Walking through a nanobody interface on a Clostridia DUF2325 domain-containing protein

The target is a DUF2325 domain-containing protein from Clostridia, and the chain shown may be only one domain of it. The binder is a nanobody, a single antibody domain that reaches its target mostly through three loops, CDR1, CDR2 and CDR3. Both the structures and the binding effects described here are model predictions, not experimental findings.

Target sequence: MSVVIIGGLDRMNSHYKNICKKHGCKSKVFTQPPANFQNQIGNPDLIVVFTKTVAHKMLDVATLKAQRTGTAIKYCHSSSSGALDEVLSEHLAC

Starting binder sequence: DVQLQASGGGSVQAGGSLRLSCVASQNIFGITQIGWYRQVPGSQRERVALIVGRDTDFAGSVEGRFTISRDNAKNSIYLQMNNLKPEDSAVYYCRALFGQEYWGQGTQVTVSS

Folding the sequences together gives this model.
């Protein structure tokens, strides 16, 4: 399963990736908006958005992408390791 | 396409409260990003409060004073604005992302000191 994470803290990048790996997921992490984000987001199985720390232009791109393609999207207020772990656990339990 | 109509603006004294309403022309149940922006003359529109999925997001300047809610049965969202300050004076717009961006007409909020 592939997961795209947007927002969060730069210093947490490796922690986010390790949590995804723990759940058997491949991940891409965008803590800051890259050039050409619309193309770089790709077609993941899940998008996780850390709403408190995300640049709003990335938020809009992610929301519209999910709507247009039916990609699952989860919005998470906290950007902590525990919050990500909970979101992934809840999604995969389905 | 989605049409949005904002209402509830008006004039109040500092410390007062107002409740803004935004009514959509169709069912909003599936709209995962919807909320309020505001604009003062000569400035860009700024985010005030959003519903994003089951989460809410507030500008730091209004956090703790404003709340946002959704009533899917009435195809409406609401912005409850408490402890209003003169700095909150602006035209308030509701906005929805549903395949594309939709804006309502603005409603004026004026807070006198």
């Amino acid at each position: 399963m592939s997961v795209v994470i947007i927002g969060g803290l730069d210093r947490m990048n490796s922690h986010y990736k390790n949590i995804c790996k723990k759940h058997g997921c491949k991940s891409k992490v965008f803590t800051q908006p890259p050039a050409n984000f619309q193309n770089q987001i790709g077609n993941p199985d899940l998008i996780v958005v850390f709403t408190k720390t995300v640049a709003h232009k990335m938020l809009d791109v992610a929301t519209l992408k999910a709507q247009r393609t039916g990609t699952a999207i989860k919005y998470c207020h906290s950007s902590s390791s525990g919050a990500l772990d909970e979101v992934l656990s809840e999604h995969l339990a389905c | 396409d989605v049409q949005l109509q904002a209402s509830g603006g008006g004039s109040v004294q500092a410390g007062g409260s107002l409740r803004l309403s935004c009514v959509a022309s169709q069912n909003i149940f599936g709209i995962t990003q919807i909320g309020w922006y505001r604009q003062v003359p000569g400035s860009q529109r700024e985010r005030v409060a959003l519903i994003v999925g089951r989460d809410t997001d507030f500008a730091g300047s209004v956090e703790g004073r404003f709340t946002i809610s959704r009533d899917n049965a009435k195809n409406s969202i609401y912005l409850q604005m408490n402890n209003l300050k003169p700095e909150d004076s602006a035209v308030y717009y509701c906005r929805a992302l549903f395949g594309q961006e939709y804006w309502g007409q603005g409603t004026q909020v004026t807070v006198s000191s």

Residues are numbered sequentially along each chain. The chemical problem is a mixed surface. Target helices present T51, K52, H56, L59, D60, T63, L64, Q67 and R68, while Y75 and C76 lie on a strand and H77 follows in a loop. A binder therefore meets oily side chains (L59, L64), an aromatic ring (Y75), a positive charge (K52) and a negative one (D60), all close together. In the starting model, binder R95 forms a salt bridge with target D60 and binder E63 forms one with K52. Binder L97 rests against D60, T63 and L64, and binder V52 against T51, L59 and Y75. Binder Q33 and D55 add hydrogen bonds, as do R47, which reaches H56, and the backbones of L97 and G99. Each mutant below is compared with the parent, meaning the best design up to that point.

1. Flag on T32Y/F98H: possible affinity loss, by prediction, and a plain one. Both positions sit in loops, T32 in CDR1 and F98 in CDR3. In the parent, T32 makes only slight contact with target T63, Q67 and Y75; Y32 settles against T63 and Q67. H98, like F98 before it, merely grazes Q67. Meanwhile the neighboring binder residue Q33 loses its packing on T63. The larger tyrosine may be crowding Q33 away, so the new contact comes at the cost of an old one. The parent stays.

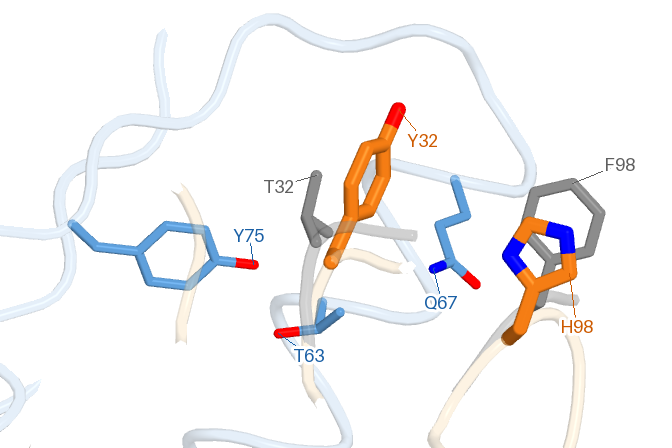
T32Y and F98H in close-up, with the old side chains gray, the new ones orange and target residues T63, Q67 and Y75 blue. In every panel, a dashed line is a polar contact in that particular model; the text follows the consensus of the predictions, so the two can differ.

2. Introduced into the binder, V52W/L97V gives a predicted affinity that is severely compromised. V52 in CDR2 packs on target T51, L59 and Y75. L97 in CDR3 packs on D60, T63 and L64, and its backbone hydrogen-bonds to Q67. The model finds no trustworthy placement for this mutant, so its new contacts can't be read. Size is a likely issue, since tryptophan is much bulkier than valine and valine is smaller than leucine, but the two mutations can't be separated. The parent stays.

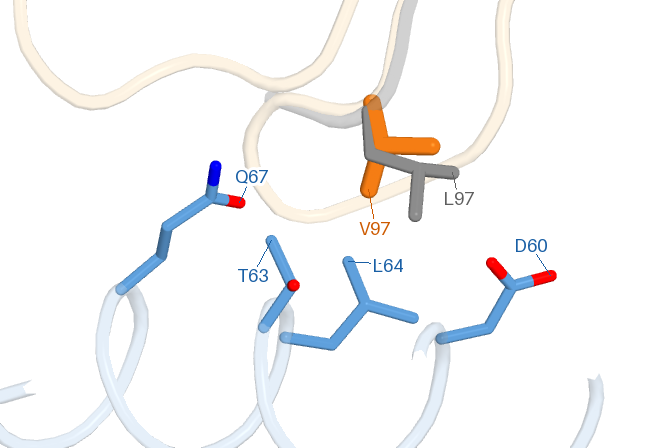
L97V laid onto the earlier design's pose, near target D60, T63, L64 and Q67.

3. The triple mutation D55M/R95Y/L97F in the binder is predicted to weaken binding to the target greatly. In the parent, CDR2 residue D55 hydrogen-bonds to target T51 and H77, and R95 in CDR3 holds its salt bridge to D60. L97 has the packing and backbone bond already described. None of these contacts can be confirmed in the mutant, whose pose is unreliable. Tyrosine is neutral and can't replace the charge pairing of R95 with D60, which may contribute; the other two mutations could matter as much. The parent stays.

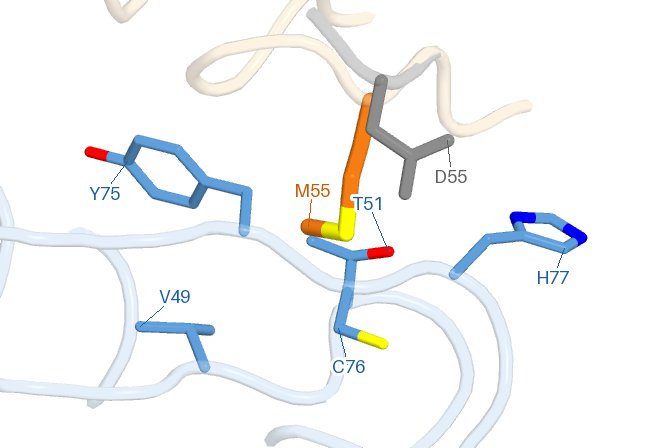
D55M laid onto the earlier design's pose, near target V49, T51, Y75, C76 and H77.

4. Flag on D57E/Q100R: possible affinity gain, in the model's estimate, and a clear one. D57, in CDR2, has only marginal contact with target T51 and K52. E57 hydrogen-bonds to T51 and H77 and packs on T51. Glutamate keeps the negative charge on a longer side chain, which probably lets it reach further. Q100R, in CDR3, changes little that is visible: either residue just brushes L64. D55 gives up its packing on H77, so the gain isn't free. This mutant becomes the parent, carrying E57 and R100.

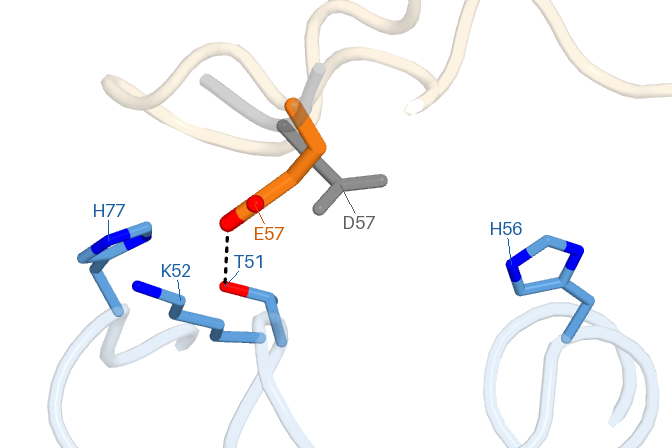
D57E in close-up, with target T51, K52, H56 and H77.

5. Introduced into the binder, G53Y/R95Q gives an affinity that is expected to be badly compromised. G53 is a CDR2 glycine that lightly touches target Y75, and R95 is the salt-bridge partner of D60. The mutant has no dependable pose. Glutamine is polar but uncharged, so it can't restore the salt bridge, a plausible part of the loss. The bulk of Y53 in place of a bare glycine is another candidate, and this pair doesn't decide between them. The parent stays.

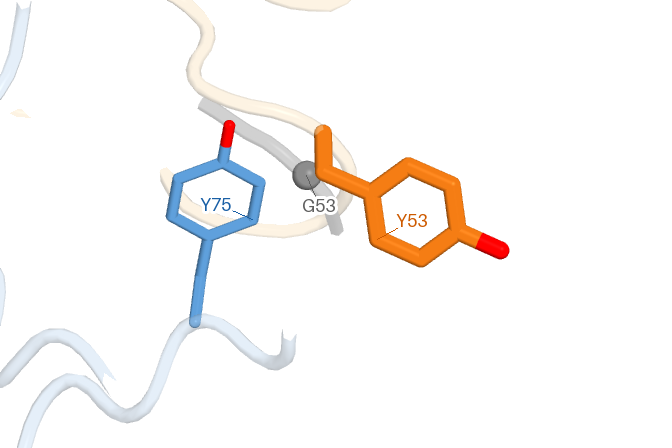
G53Y laid onto the earlier design's pose, beside target Y75.

6. The CDR1 pair T32F/Q33I in the binder is predicted to weaken binding to the target by a large margin. In the parent, Q33 packs on target L59 and T63 and hydrogen-bonds to D60 and T63, while T32 stays at the edge of T63, Q67 and Y75. The mutant's placement is too uncertain to show what replaces these contacts. Both new side chains are purely hydrocarbon, perhaps a poor match for a patch that includes charged D60 and polar Q67. Which of the two does more harm is unknown. The parent stays.

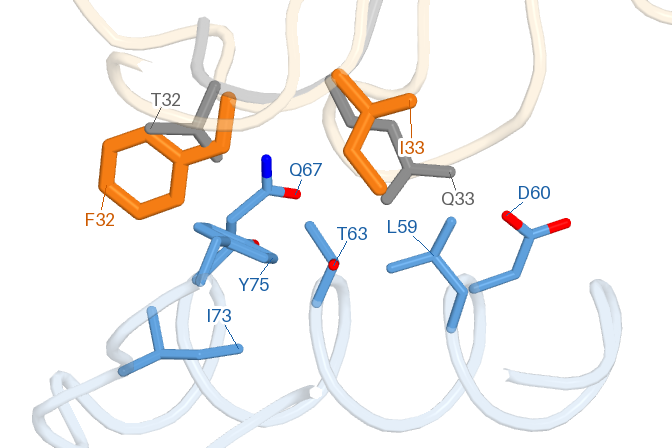
Q33I and T32F in close-up, with target L59, D60, T63, Q67, I73 and Y75.

7. Flag on V52I/L97F: possible affinity loss, according to the prediction, and a large one. V52 now packs on target T51 and Y75, and L97 keeps its packing on D60, T63 and L64 plus its backbone bond to Q67. No reliable pose emerges for the mutant. V52I is a modest enlargement, whereas L97F puts a flat aromatic ring where a branched aliphatic chain sat. That change of shape may be the harder one to absorb, though the pair doesn't prove it. The parent stays.

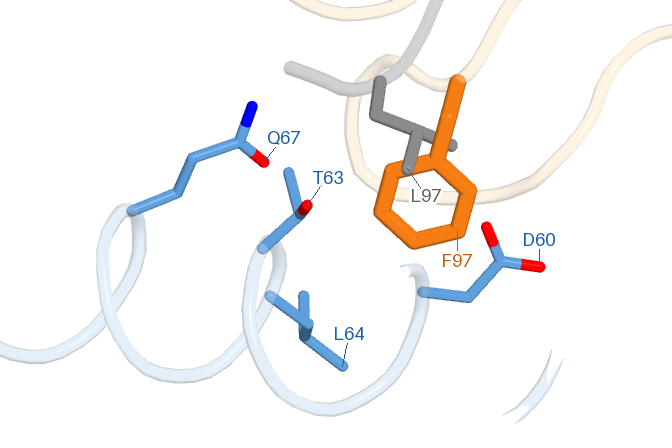
L97F in close-up, with target D60, T63, L64 and Q67.

8. Introduced into the binder, Q33Y/D55V/T56I gives a predicted affinity that is clearly improved. Y33 packs on target L59 but gives up Q33's hydrogen bonds to D60 and T63 and its packing on T63. D55 had been only skimming Y75, C76 and H77; V55 packs on all three and on T51. I56 loses the faint contact T56 had with H77. Nearby, the side chain of E57 gains a hydrogen bond to the backbone of K52, while V52 no longer packs on T51. Valine's oily surface may suit this patch better than a charged aspartate, but the credit belongs to the three mutations together. This mutant becomes the parent, with Y33, V55 and I56.

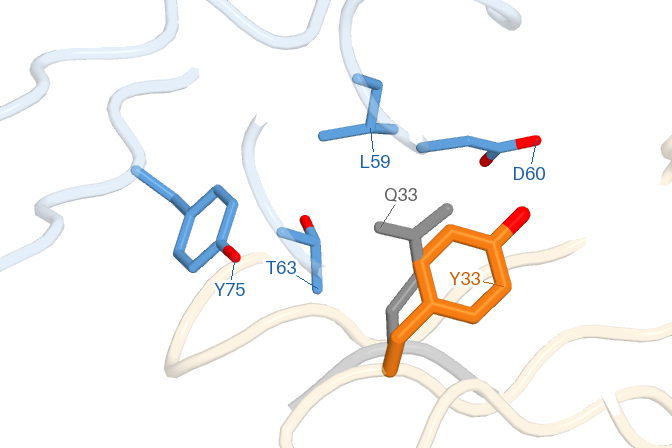
Q33Y in close-up, with target L59, D60, T63 and Y75.

9. The pair E57Q/R95S in the binder is predicted to weaken binding to the target severely. In the parent, E57 hydrogen-bonds to target T51, H77 and the backbone of K52, and R95 bridges to D60. The mutant can't be placed with confidence. Both mutations remove a charge, E57's negative one near K52 and R95's positive one facing D60, and that shared loss is a reasonable suspect. How much each contributes stays open. The parent stays.

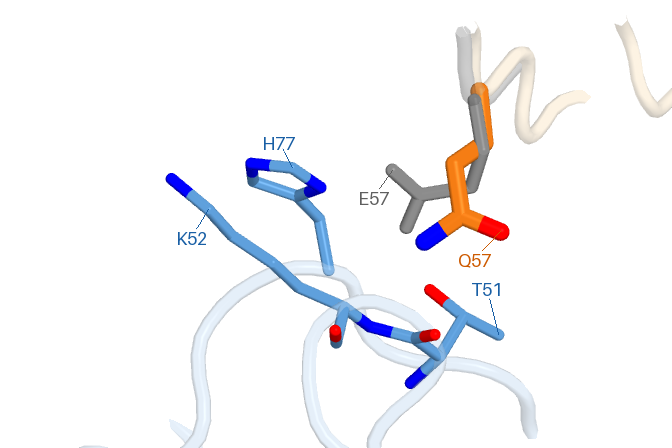
E57Q laid onto the earlier design's pose, near target T51, K52 and H77.

10. Flag on R54K/L97F: possible affinity loss, again a prediction, and a large one. This mutant does have a readable pose. Residue 54 in CDR2 has no steady target contact as either arginine or lysine, so L97F is the likelier source of trouble. F97 still packs on target D60, T63 and L64, but its backbone bond to Q67 is gone. R47 loses its hydrogen bond to and packing on H56, and V55 comes off C76. Y33 gains packing on D60 and hydrogen bonds to D60 and the backbone of H56, evidently without compensating. The larger ring may push its surroundings out of place. The parent stays.

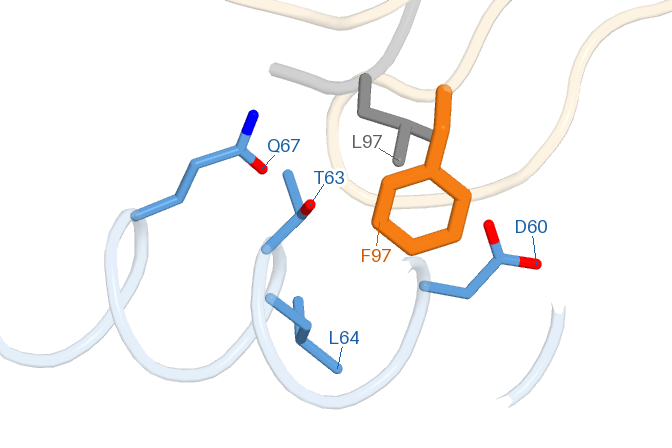
L97F in close-up, with target D60, T63, L64 and Q67.

11. Introduced into the binder, T32I/V55D gives a modelled affinity that is heavily compromised. T32 now hydrogen-bonds to target Q67; I32 can't, and packs on Y75 instead. D55 hydrogen-bonds to T51 and to the backbone of H77 and still packs on H77, but V55's packing on T51, Y75 and C76 disappears. E57 also drops its bond to the backbone of K52. Y33 gains a hydrogen bond to D60 and packing on T63, and V52 packs on T51 again. Replacing an oily side chain with a charged one beside Y75 and C76 may cost more than the new hydrogen bonds return, although T32I clouds the comparison. The parent stays.

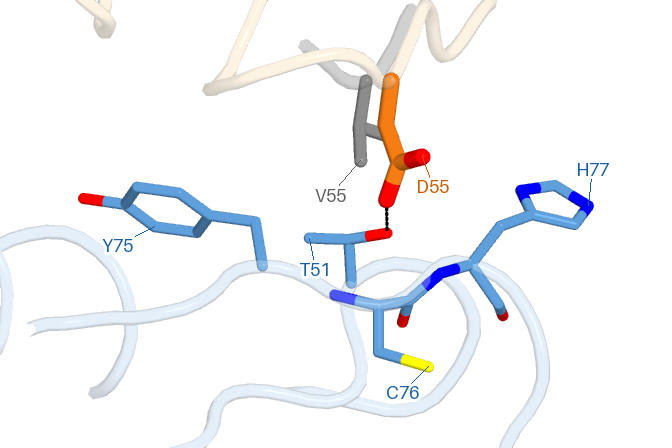
V55D in close-up, with target T51, Y75, C76 and H77.

12. The triple mutation L50V/L97V/F98P in the binder is predicted to weaken binding to the target greatly. L50, in CDR2, barely meets target L59, and F98 only brushes Q67; L97 is the residue with substantial contacts, to D60, T63, L64 and Q67. The mutant's pose isn't trustworthy. Valine is smaller than leucine and may fill the space at 97 less well, but proline at 98 is also a drastic change, and the three can't be told apart. The parent stays.

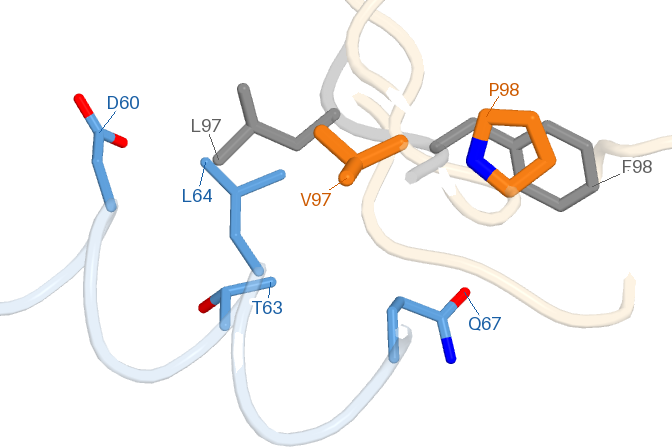
L97V and F98P in close-up, with target D60, T63, L64 and Q67.

13. Flag on L97F/G99N: possible affinity loss, on the model's reckoning, and a large one. The whole binder shifts on the target. F97 keeps its packing on D60, T63 and L64 but loses the backbone bond to Q67. The backbone of G99 had bonded to Q67 and R68; N99 merely touches L64. R47 again leaves H56 and V55 again leaves C76, while Y33 gains hydrogen bonds to D60 and to the backbones of H56 and D60. Both new side chains are larger than the old, which may force the shift. The parent stays.

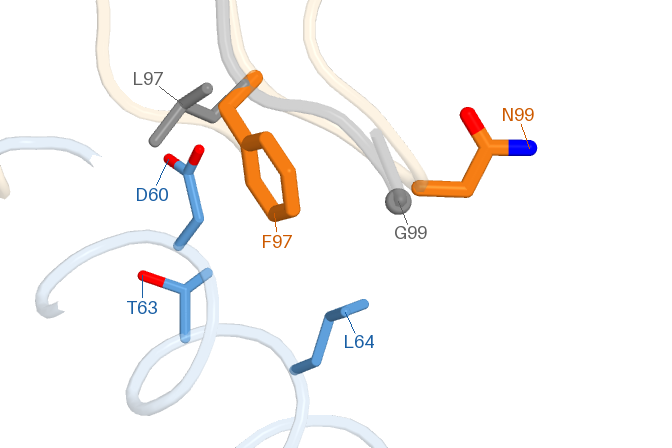
L97F and G99N, with the old binder laid onto the new pose, near target D60, T63 and L64.

14. Introduced into the binder, F29S/F98Y gives a predicted affinity that is clearly improved. Residue 29, in CDR1, has no steady target contact before or after. At 98, phenylalanine only grazed target Q67, whereas the backbone of Y98 hydrogen-bonds to it. E57 also adds packing on K52. Because the new bond at 98 comes from the backbone, tyrosine's hydroxyl doesn't directly account for it, and the contacts leave the cause of the gain unsettled. This mutant becomes the parent, with S29 and Y98.

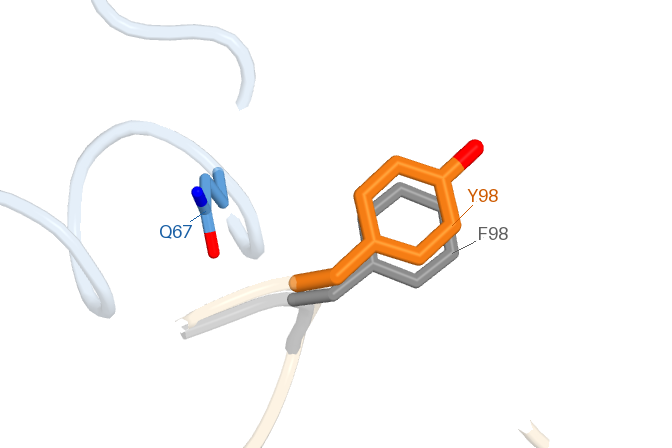
F98Y in close-up, with target Q67.

15. The pair E57L/L97E in the binder is predicted to weaken binding to the target severely. E57 now hydrogen-bonds to target T51, H77 and the backbone of K52 and packs on all three residues. L97 packs on D60, T63 and L64, with its backbone bonded to Q67. No pose of the mutant can be relied on. A negative charge at 97 would sit near negative D60, so repulsion is a fair guess, though losing the acid at 57 could hurt too. The parent stays.

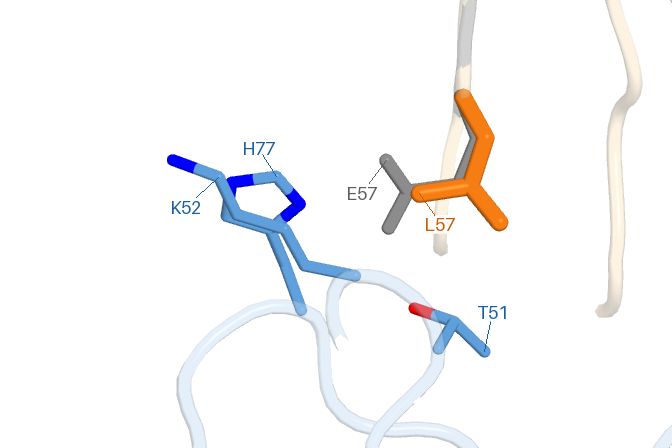
E57L laid onto the earlier design's pose, near target T51, K52 and H77.

16. Flag on V52S/Y98F: possible affinity loss, as predicted, and a plain one. S52 keeps V52's packing on target Y75, and Y33 gains packing on Y75 as well. The return to F98 loses the backbone hydrogen bond to Q67, leaving only a slight touch. Serine is also smaller and more polar than valine, perhaps a weaker partner for an aromatic ring. The pair doesn't show which mutation matters more. The parent stays.

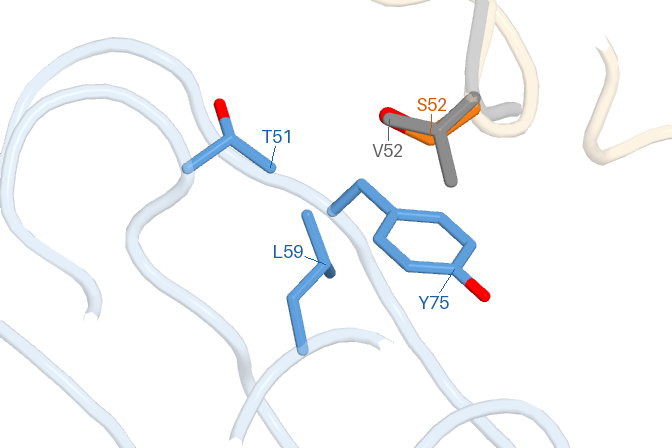
V52S in close-up, with target T51, L59 and Y75.

17. Introduced into the binder, G53A/V55A/L97Y gives an affinity that is expected to be severely compromised. G53 has slight contact with target Y75, V55 packs on Y75, C76 and H77, and L97 holds its usual place by D60, T63, L64 and Q67. The model can't settle the mutant into a convincing pose. Tyrosine at 97 is bulkier and more polar than leucine, and may fit poorly there. Alanine at 55 also offers less surface, so the blame can't be assigned. The parent stays.

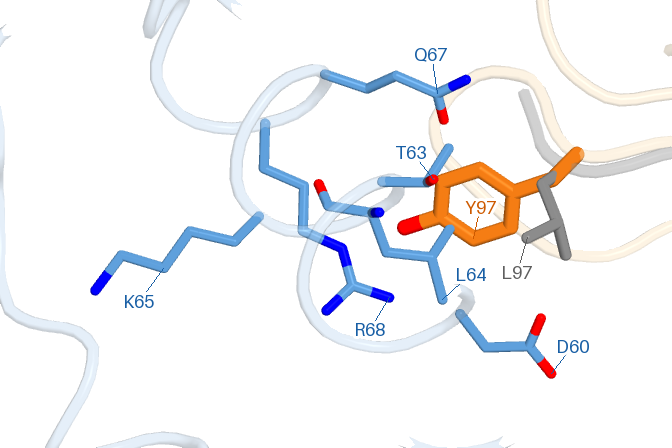
L97Y laid onto the earlier design's pose, near target D60, T63, L64, K65, Q67 and R68.

18. The triple mutation T32S/R95N/L97D in the binder is predicted to weaken binding to the target greatly. The parent contacts at stake are T32's hydrogen bond to target Q67, R95's salt bridge to D60, and L97's packing and backbone bond. The mutant yields no credible pose. Near D60, a positive charge is removed and a negative one introduced, so unfavorable electrostatics are a plausible reason. T32S, a small change that keeps the hydroxyl, can't be judged in this company. The parent stays.

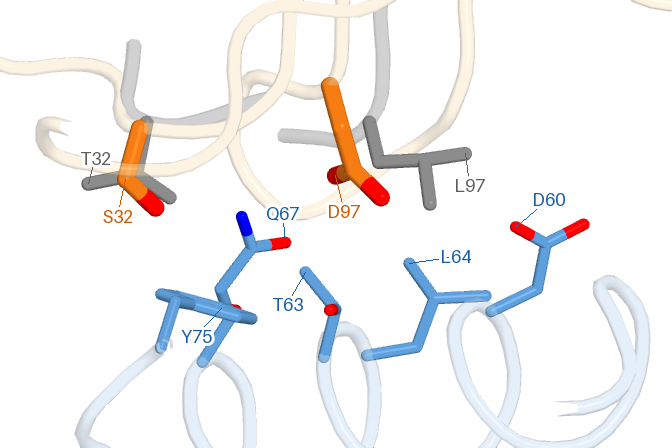
L97D and T32S laid onto the earlier design's pose, near target D60, T63, L64, Q67 and Y75.

19. Flag on R95V/L97W/Y98R: possible affinity loss, in prediction, and a large one. The mutations replace three consecutive CDR3 residues: the D60 salt-bridge partner, the leucine beside D60, T63 and L64, and the tyrosine whose backbone bonds to Q67. No dependable pose results. Valine carries no charge to pair with D60, one likely contributor, but W97 and R98 are large changes as well and none is isolated. The parent stays.

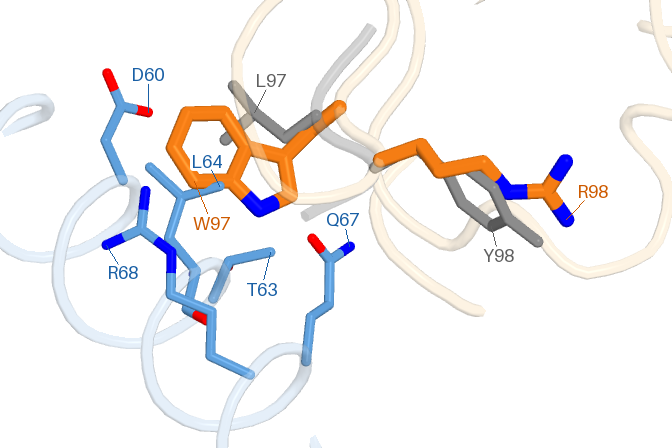
L97W and Y98R laid onto the earlier design's pose, near target D60, T63, L64, Q67 and R68.

The best design overall is therefore the mutant from paragraph 14. It carries F29S, Q33Y, D55V, T56I, D57E, F98Y and Q100R relative to the start, and its predicted binding is far better than the starting design's.

Final binder sequence: DVQLQASGGGSVQAGGSLRLSCVASQNISGITYIGWYRQVPGSQRERVALIVGRVIEFAGSVEGRFTISRDNAKNSIYLQMNNLKPEDSAVYYCRALYGREYWGQGTQVTVSS

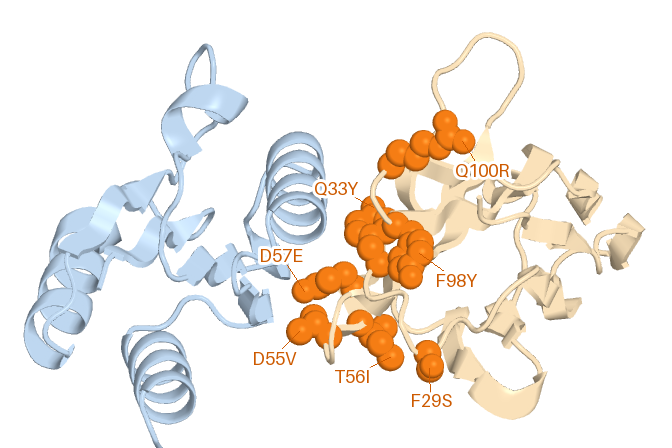
The whole final complex, with the target pale blue, the binder pale orange, and the side chains that differ from the start shown as orange spheres.

What does this target want from a binder? The predictions favor a CDR3 anchored on the helix that carries D60. Position 95 should keep a positive charge for D60: tyrosine, glutamine, serine, asparagine and valine all appear in heavily losing mutants, though always with other mutations. Position 97 favors leucine. Smaller, aromatic and acidic replacements all accompany large losses, and L97F beside the non-contacting R54K is the nearest thing to an isolated test. Glycine at 99 looks worth keeping for its backbone bonds to Q67 and R68, on the evidence of one combined mutant. Tyrosine at 98 is favored over phenylalanine, but neither comparison isolates it.

In CDR2, position 57 favors glutamate, long enough to reach T51 and H77 and charged to suit K52; glutamine and leucine there both appear in failures. Position 55 seems to favor a compact oily side chain such as valine against Y75, C76 and H77, with the caution that methionine and alanine were tried only alongside changes at 97. Valine at 52 is the safest choice facing Y75, and G53 is best left small.

In CDR1, tyrosine at 33 suits L59 and T63, while threonine at 32 can bond to Q67 and none of its replacements came out ahead. R47, never mutated, deserves protection because its contacts with H56 vanish in both readable L97F mutants. Above all, avoid removing the charge opposite D60, placing an acid beside it, or enlarging residue 97. A new contact elsewhere seldom makes up for disturbing that core in these predictions.